Nanobody substitutions against an archaeal Toprim domain

The target is a Toprim domain-containing protein from Candidatus Altarchaeota, and the sequence used here may be one domain of it. Toprim domains are best known from topoisomerases and primases.

Target sequence: MGAMKDKQDILEEFLESLDCPIIVEGRRDAEALMKLDVDEGDIVVLNKGQSLLETVEALQDCSEVIILTDMDRAGKVLRKKLLKMMGAYGIHEKRRPRELFSQLRLSHVEGL

The binder is a nanobody, a single antibody domain that makes most of its contacts through three loops, CDR1 to CDR3.

Starting design: EVQLVESGGGLVQAGGSLRLSCVASGILGSNRMMAWYRQPPGNERDWVATIKNDRTKYADSVKGRFTVSRDNAKNTLYLQMNSLEPEDTATYYCWDLSLNIWGQGTLVTVSS

Both chains are numbered sequentially from their first residue. Nothing here was measured in a laboratory: the structures and the binding outcomes are all computational predictions.

In the starting model, CDR3 runs beside a target strand, where binder Leu97 pairs backbone to backbone with target Val45 and rests on target Val44. Binder Trp95 covers target Glu54 and Thr55 on a helix, and the side chain of binder Ser98 hydrogen-bonds to the backbone of target Glu40 and Ile43. CDR1 contributes Arg32, paired with target Glu40, and Met33, set against target Pro21, Val44 and Leu59. In CDR2, Lys52 and Lys57 form salt bridges with target Asp42 and Asp61, while the side chain of Thr50 hydrogen-bonds to the backbone of target Ala58. Framework residue Arg45 pairs with target Glu54. Much of the target's surface here is acidic, with a small greasy patch in the middle.

Each variant below is compared with the running best, meaning the best design found so far.

1. Q: Leu28, in CDR1, has no lasting contact with the target. Evaluate the effect of L28M on the affinity of the binder for the target.
A: Predicted affinity decreases, so the running best keeps Leu28. Met28 does not reach the target either. The contacts leave this result unexplained.

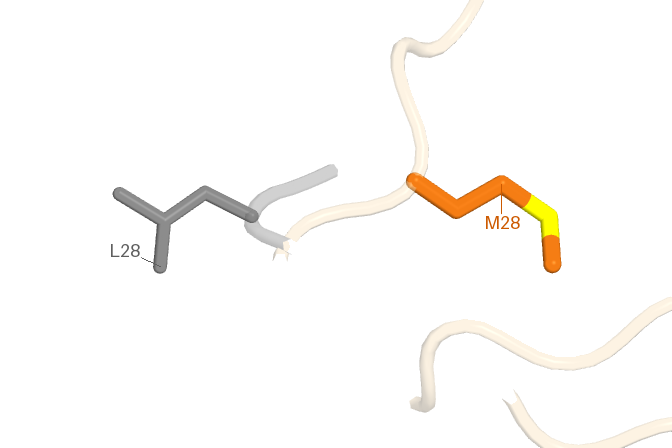
Close-up of L28M, old side chain in gray and new one in orange; target residues are shown in blue, but none lies close enough to be drawn here. Throughout, dashed lines are the polar contacts of just the one model drawn; only those that persist from model to model count as bonds in the text.

2. Q: Ser30, in CDR1, only grazes target Glu40. Is S30E expected to increase the affinity of the binder for the target?
A: No; a large decrease is predicted, and Ser30 stays. The model no longer settles on a reliable way for the two proteins to dock. A likely reason is charge, since Glu30 would place a second negative group near Glu40.

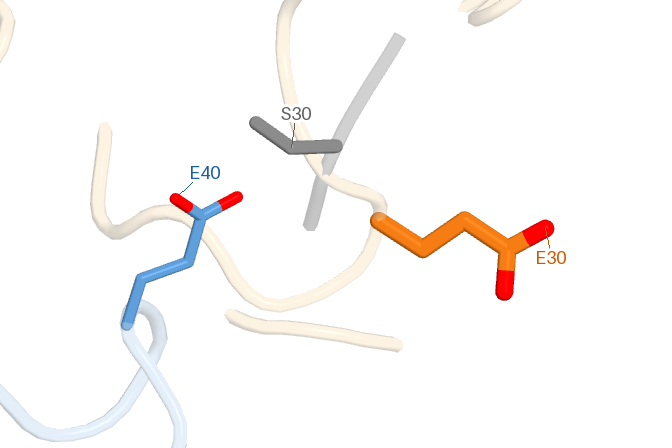
Close-up of S30E, with the variant laid onto the earlier design's pose, beside target Glu40.

3. Q: The neighboring CDR1 residue, Asn31, makes only slight contact with target Glu40 and Gly41. Would the N31S variant be a stronger or a weaker candidate for binding the target?
A: Much weaker, according to the prediction, and Asn31 is retained. No dependable docked arrangement emerges. Serine is smaller and lacks the amide group, but contacts as light as these hardly account for so large a drop.

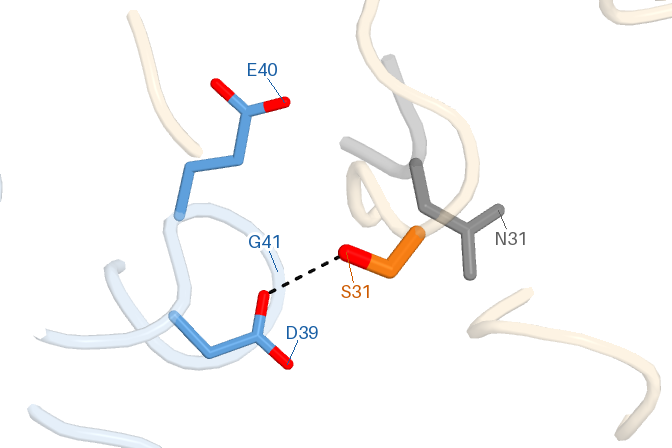
Close-up of N31S, with target Asp39, Glu40 and Gly41.

4. Q: Three substitutions come together: R32Y in CDR1, and W95R and S98G in CDR3. Arg32 pairs with target Glu40, Trp95 covers target Glu54 and Thr55, and the Ser98 side chain bonds to the backbone of target Glu40 and Ile43. Does the set impair binding of this binder to the target?
A: Yes, binding is predicted to be severely impaired, and none of the three is kept. The binding pose can't be modelled with confidence. The set removes a charge, a broad aromatic ring and a polar side chain at once, so the loss can't be divided among them.

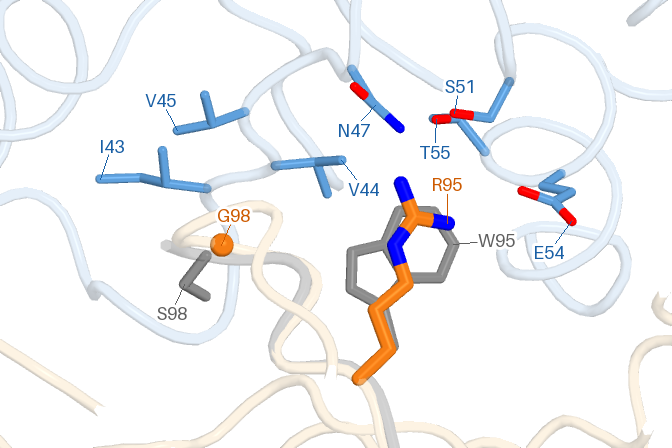
Close-up of W95R and S98G, with the variant laid onto the earlier design's pose, near target Ile43, Val44, Glu54 and Thr55.

5. Q: Leu97, in CDR3, rests on target Val44 and shares a backbone pairing with target Val45. How should the L97M variant be ranked against the running best in binding the target?
A: Below it, by prediction, so Leu97 remains. Met97 keeps both contacts and even adds one with target Ala58. The contact pattern therefore doesn't explain the loss.

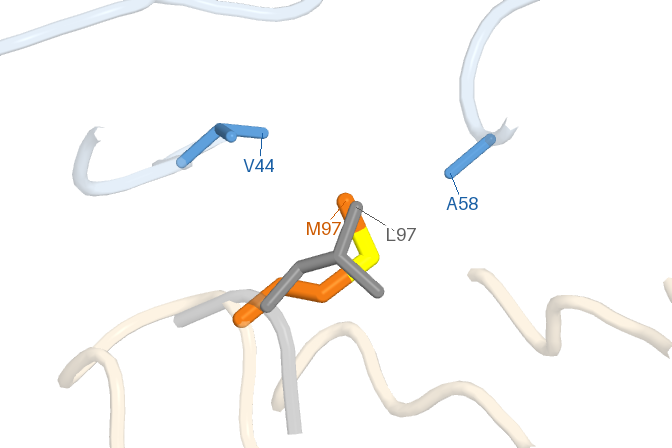
Close-up of L97M, with target Val44 and Ala58.

6. Q: Lys52, in CDR2, forms a salt bridge with target Asp42. Evaluate the effect of K52Y on the affinity of the binder for the target.
A: Predicted affinity increases, and Tyr52 joins the running best. The new side chain lies against target Pro21 and hydrogen-bonds to Asp42. Nearby, Leu97 now also touches Ala58, and Ser98 settles against Glu40. Tyrosine probably suits this spot because its ring can cover the proline while its hydroxyl still serves the aspartate.

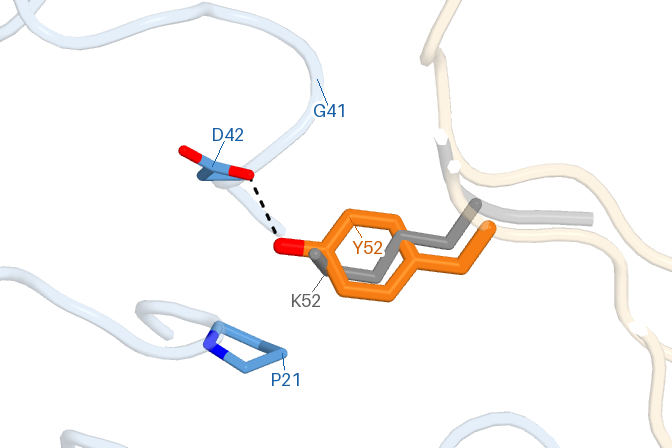
Close-up of K52Y, with target Pro21, Gly41 and Asp42.

7. Q: Three CDR1 substitutions are made at once: N31L, R32D and M33L. Asn31 lightly touches target Asp39 and Gly41, Arg32 pairs with target Glu40, and Met33 sits against target Pro21, Val44 and Leu59. Is the set expected to increase the affinity of the binder for the target?
A: No; a large decrease is expected, and the running best is unchanged. The prediction offers no trustworthy pose. R32D is a plausible contributor, since it sets a negative charge opposite Glu40, but this variant can't isolate it.

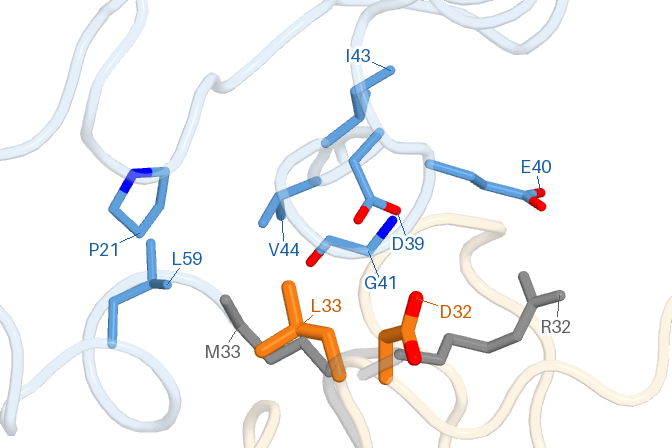
Close-up of M33L and R32D, with the variant laid onto the earlier design's pose, near target Pro21, Glu40, Val44 and Leu59.

8. Q: Now M33L alone, replacing the CDR1 methionine that touches target Pro21, Val44 and Leu59. Would this variant be a stronger or a weaker candidate for binding the target?
A: Neither; the two are predicted to be about equivalent, and Met33 stays. Leu33 keeps Pro21 and Leu59 but gives up Val44, while binder Asn100 gains a hydrogen bond to target Asn47. Both side chains are greasy and similar in size, which may be why the swap is tolerated.

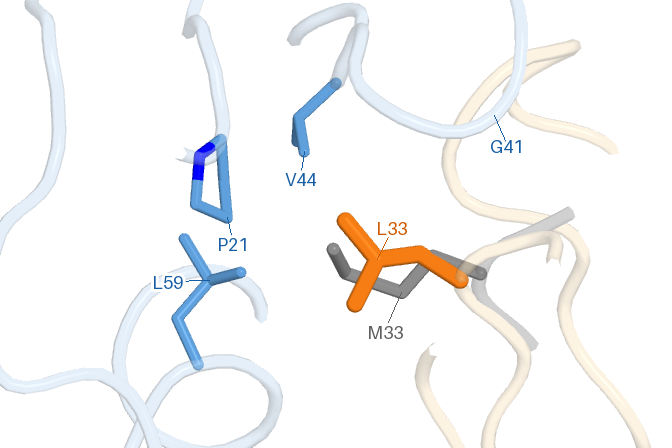
Close-up of M33L, with target Pro21, Val44 and Leu59.

9. Q: T50S and Y52F in CDR2 are combined with L97K in CDR3. Thr50 touches target Ala58 and bonds to its backbone, Tyr52 lies on target Pro21 and bonds to Asp42, and Leu97 meets target Val44 and Ala58. Does the set impair binding of this binder to the target?
A: Yes, the predicted impairment is large, and all three substitutions are dropped. The docked pose is no longer reliable. L97K may matter most, because it brings a charge to a greasy contact, though the three are not separated.

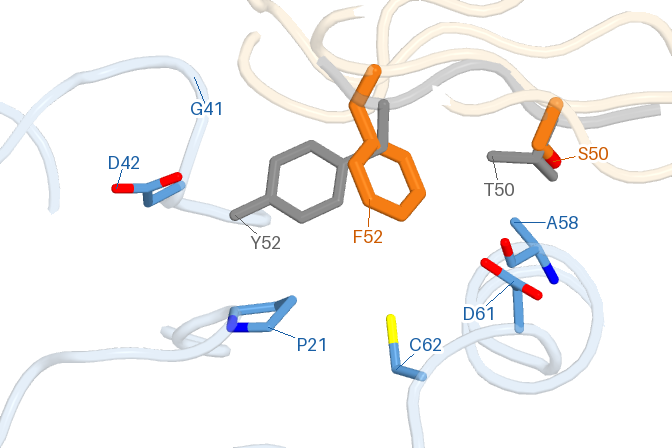
Close-up of Y52F and T50S, with the variant laid onto the earlier design's pose, near target Pro21, Asp42 and Ala58.

10. Q: R32E and M33G in CDR1 are joined by T50K in CDR2. Arg32 pairs with target Glu40, Met33 covers target Pro21, Val44 and Leu59, and Thr50 bonds to the backbone of target Ala58. How should this variant be ranked against the running best in binding the target?
A: Far below it in the predictions, so the running best stands. No credible pose is found. Reversing the charge opposite Glu40 and stripping away the Met33 side chain could both hurt, but their shares are unknown.

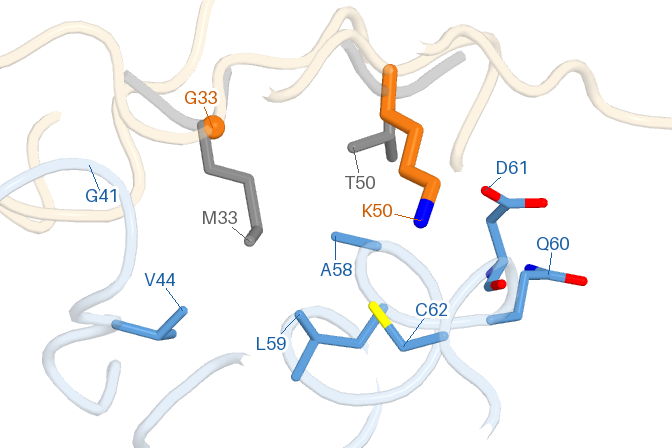
Close-up of M33G and T50K, with the variant laid onto the earlier design's pose, near target Val44, Ala58 and Leu59.

11. Q: N53R in CDR2 is combined with S98N and L99V in CDR3. Asn53 has no lasting contact, the Ser98 side chain bonds to the backbone of target Glu40 and Ile43, and Leu99 lightly touches target Arg27 and Glu40. Evaluate the effect of the set on the affinity of the binder for the target.
A: Predicted affinity increases by a large margin, and all three enter the running best. Arg53 forms salt bridges with target Asp39 and Asp42. The Asn98 side chain bonds to the backbone of Glu40, Gly41 and Ile43, and the backbone of Val99 bonds to Arg27. Binder Ile101 also comes to rest on Arg27. Arg53's positive charge suits the two aspartates, but the gain belongs to the set.

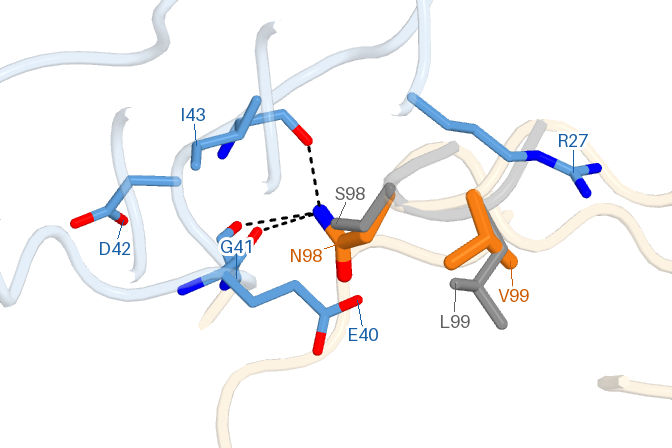
Close-up of S98N and L99V, with target Arg27, Glu40, Gly41 and Ile43.

12. Q: Arg32, in CDR1, still pairs with target Glu40. Is R32K expected to increase the affinity of the binder for the target?
A: No; almost no change is expected, and Arg32 is kept. Lys32 forms the same salt bridge. The positive charge seems to matter more here than the exact side chain.

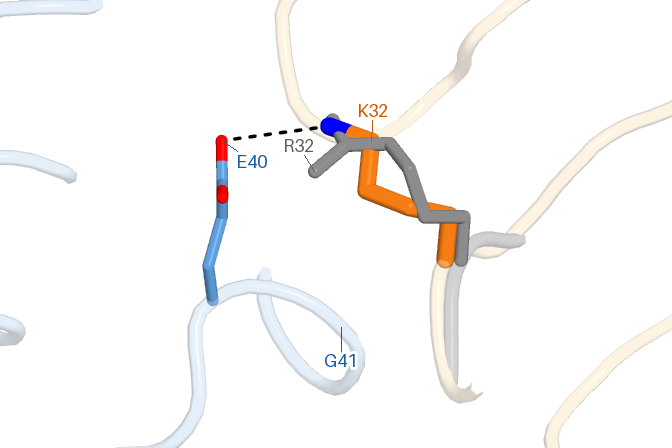
Close-up of R32K, with target Glu40 and Gly41.

13. Q: R32W in CDR1 is tried with Y52R and R55L in CDR2. Arg32 pairs with target Glu40, Tyr52 lies on target Pro21 and Cys62 and bonds to Asp42, and Arg55 pairs with target Asp61. Would this variant be a stronger or a weaker candidate for binding the target?
A: Much weaker, the model suggests, and the running best holds. Trp32 finds no lasting contact, and Leu55 merely brushes Asp61. Arg52 keeps Pro21 and pairs with Asp61, while Met33 moves against Asp42. Losing two positive charges from an acidic surface is a likely cause, though not a proven one.

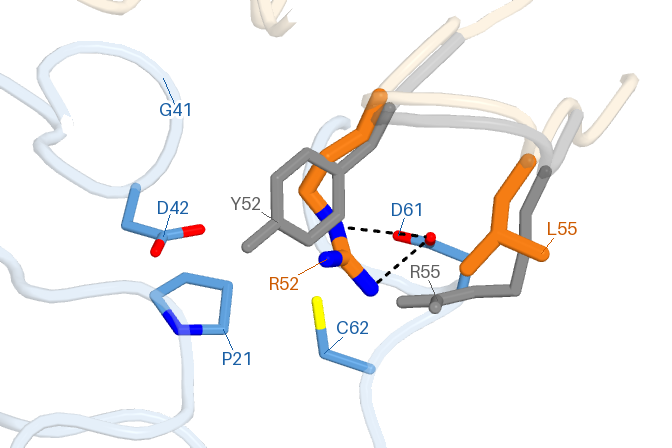
Close-up of Y52R and R55L, with target Pro21, Asp42, Asp61 and Cys62.

14. Q: T50P and Y52W in CDR2 are paired with N98D in CDR3. Thr50 bonds to the backbone of target Ala58, Tyr52 touches target Pro21, Cys62 and Asp42, and the Asn98 side chain bonds to the backbone of target Glu40, Gly41 and Ile43. Does the set impair binding of this binder to the target?
A: Yes, severe impairment is predicted, and nothing is carried forward. The pose becomes unreliable. N98D would put a negative charge close to Glu40, one possible factor among three.

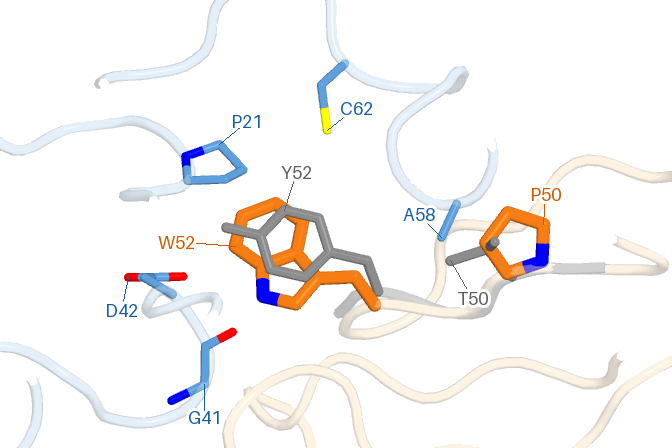
Close-up of Y52W and T50P, with the variant laid onto the earlier design's pose, near target Pro21, Asp42 and Ala58.

15. Q: Trp95, in CDR3, covers target Glu54 and Thr55. How should the W95H variant, a single substitution, be ranked against the running best in binding the target?
A: Far below it, by prediction, and Trp95 stays. The model loses confidence in how the proteins dock. Histidine is smaller and more polar, so it probably can't replace the broad surface of tryptophan.

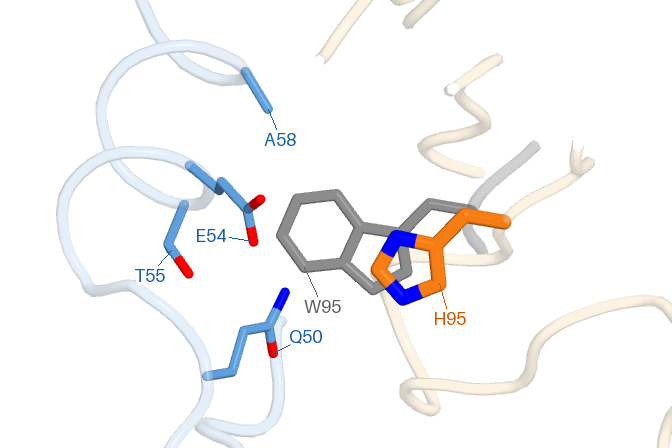
Close-up of W95H, with target Glu54, Thr55 and Ala58.

16. Q: R32N and M33W in CDR1 are combined with Y52R in CDR2. Arg32 pairs with target Glu40, Met33 touches target Pro21, Val44 and Leu59, and Tyr52 meets target Pro21, Cys62 and Asp42. Evaluate the effect of the set on the affinity of the binder for the target.
A: Predicted affinity decreases sharply, leaving the running best as it was. Trp33 keeps Met33's contacts and adds Cys62, and Arg52 pairs with Asp42 and bonds to the backbone of Gly41. Asn32, however, only skims Glu40 and Gly41. The lost charge pair at Glu40 may contribute, but the set hides each share.

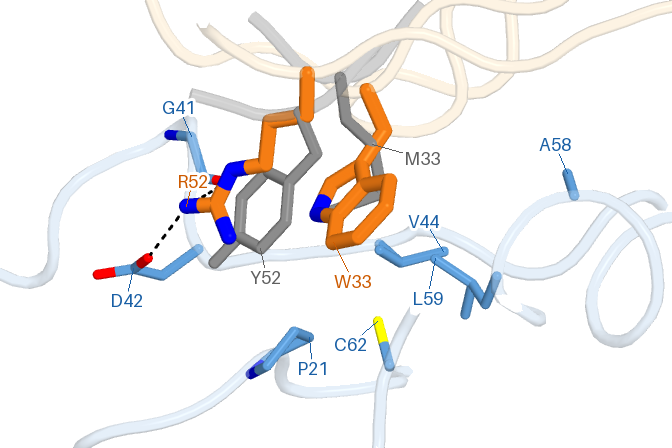
Close-up of M33W and Y52R, with target Pro21, Asp42, Val44 and Leu59.

17. Q: M33L in CDR1 is joined by L97I and N98L in CDR3. Met33 touches target Pro21, Val44 and Leu59, Leu97 rests on target Val44 and pairs with Val45, and the Asn98 side chain bonds to the backbone of target Glu40, Gly41 and Ile43. Is the set expected to increase the affinity of the binder for the target?
A: No; a large decrease is expected, and all three are set aside. No firm pose is predicted. N98L is a reasonable suspect, since leucine can't make Asn98's side-chain hydrogen bonds, but it wasn't tested alone.

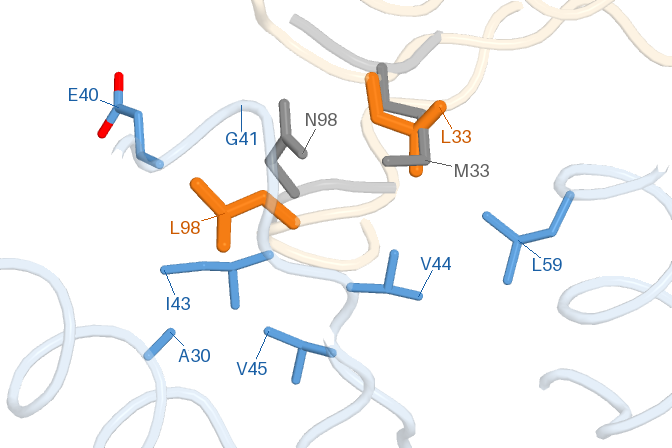
Close-up of N98L and M33L, with target Glu40, Gly41, Ile43, Val44 and Leu59.

The overall best is therefore the starting design with K52Y, N53R, S98N and L99V, and it is predicted to bind far better than the start.

Final design: EVQLVESGGGLVQAGGSLRLSCVASGILGSNRMMAWYRQPPGNERDWVATIYRDRTKYADSVKGRFTVSRDNAKNTLYLQMNSLEPEDTATYYCWDLNVNIWGQGTLVTVSS

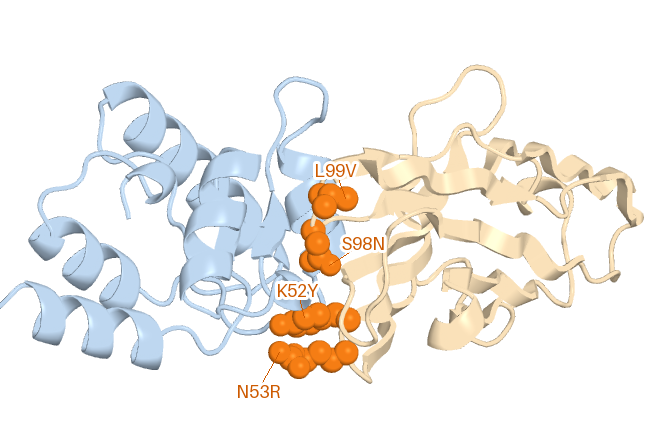
The whole final complex, target in pale blue and binder in pale orange, with the side chains that differ from the start as orange spheres.

What this target wants from a binder

The predictions favor positive charge around the acidic surface. Position 32 needs it opposite target Glu40: lysine matches arginine, while every uncharged or acidic replacement appeared in a losing set. Arg53 faces target Asp39 and Asp42, and Arg55 faces Asp61, though neither was tested alone. An acid at position 30 is best avoided, and acids at 32 and 98 look risky.

Position 95 wants a broad aromatic: histidine alone was predicted to cost a great deal. Position 52 favors tyrosine, which serves both Pro21 and Asp42; phenylalanine, tryptophan and arginine there appeared only in losing sets. Position 33 needs a greasy side chain, either methionine or leucine. Leucine is the safest choice at 97, since even methionine was predicted to be worse.

Position 98 favors a polar side chain that can reach the target's backbone. Asparagine is the best seen, though it shares its credit with Arg53 and Val99. Thr50 is worth keeping, as all its replacements sat in losing sets. Leu28, Ser30 and Asn31 also merit caution: they touch the target little or not at all, yet changing any one of them alone was predicted to weaken binding.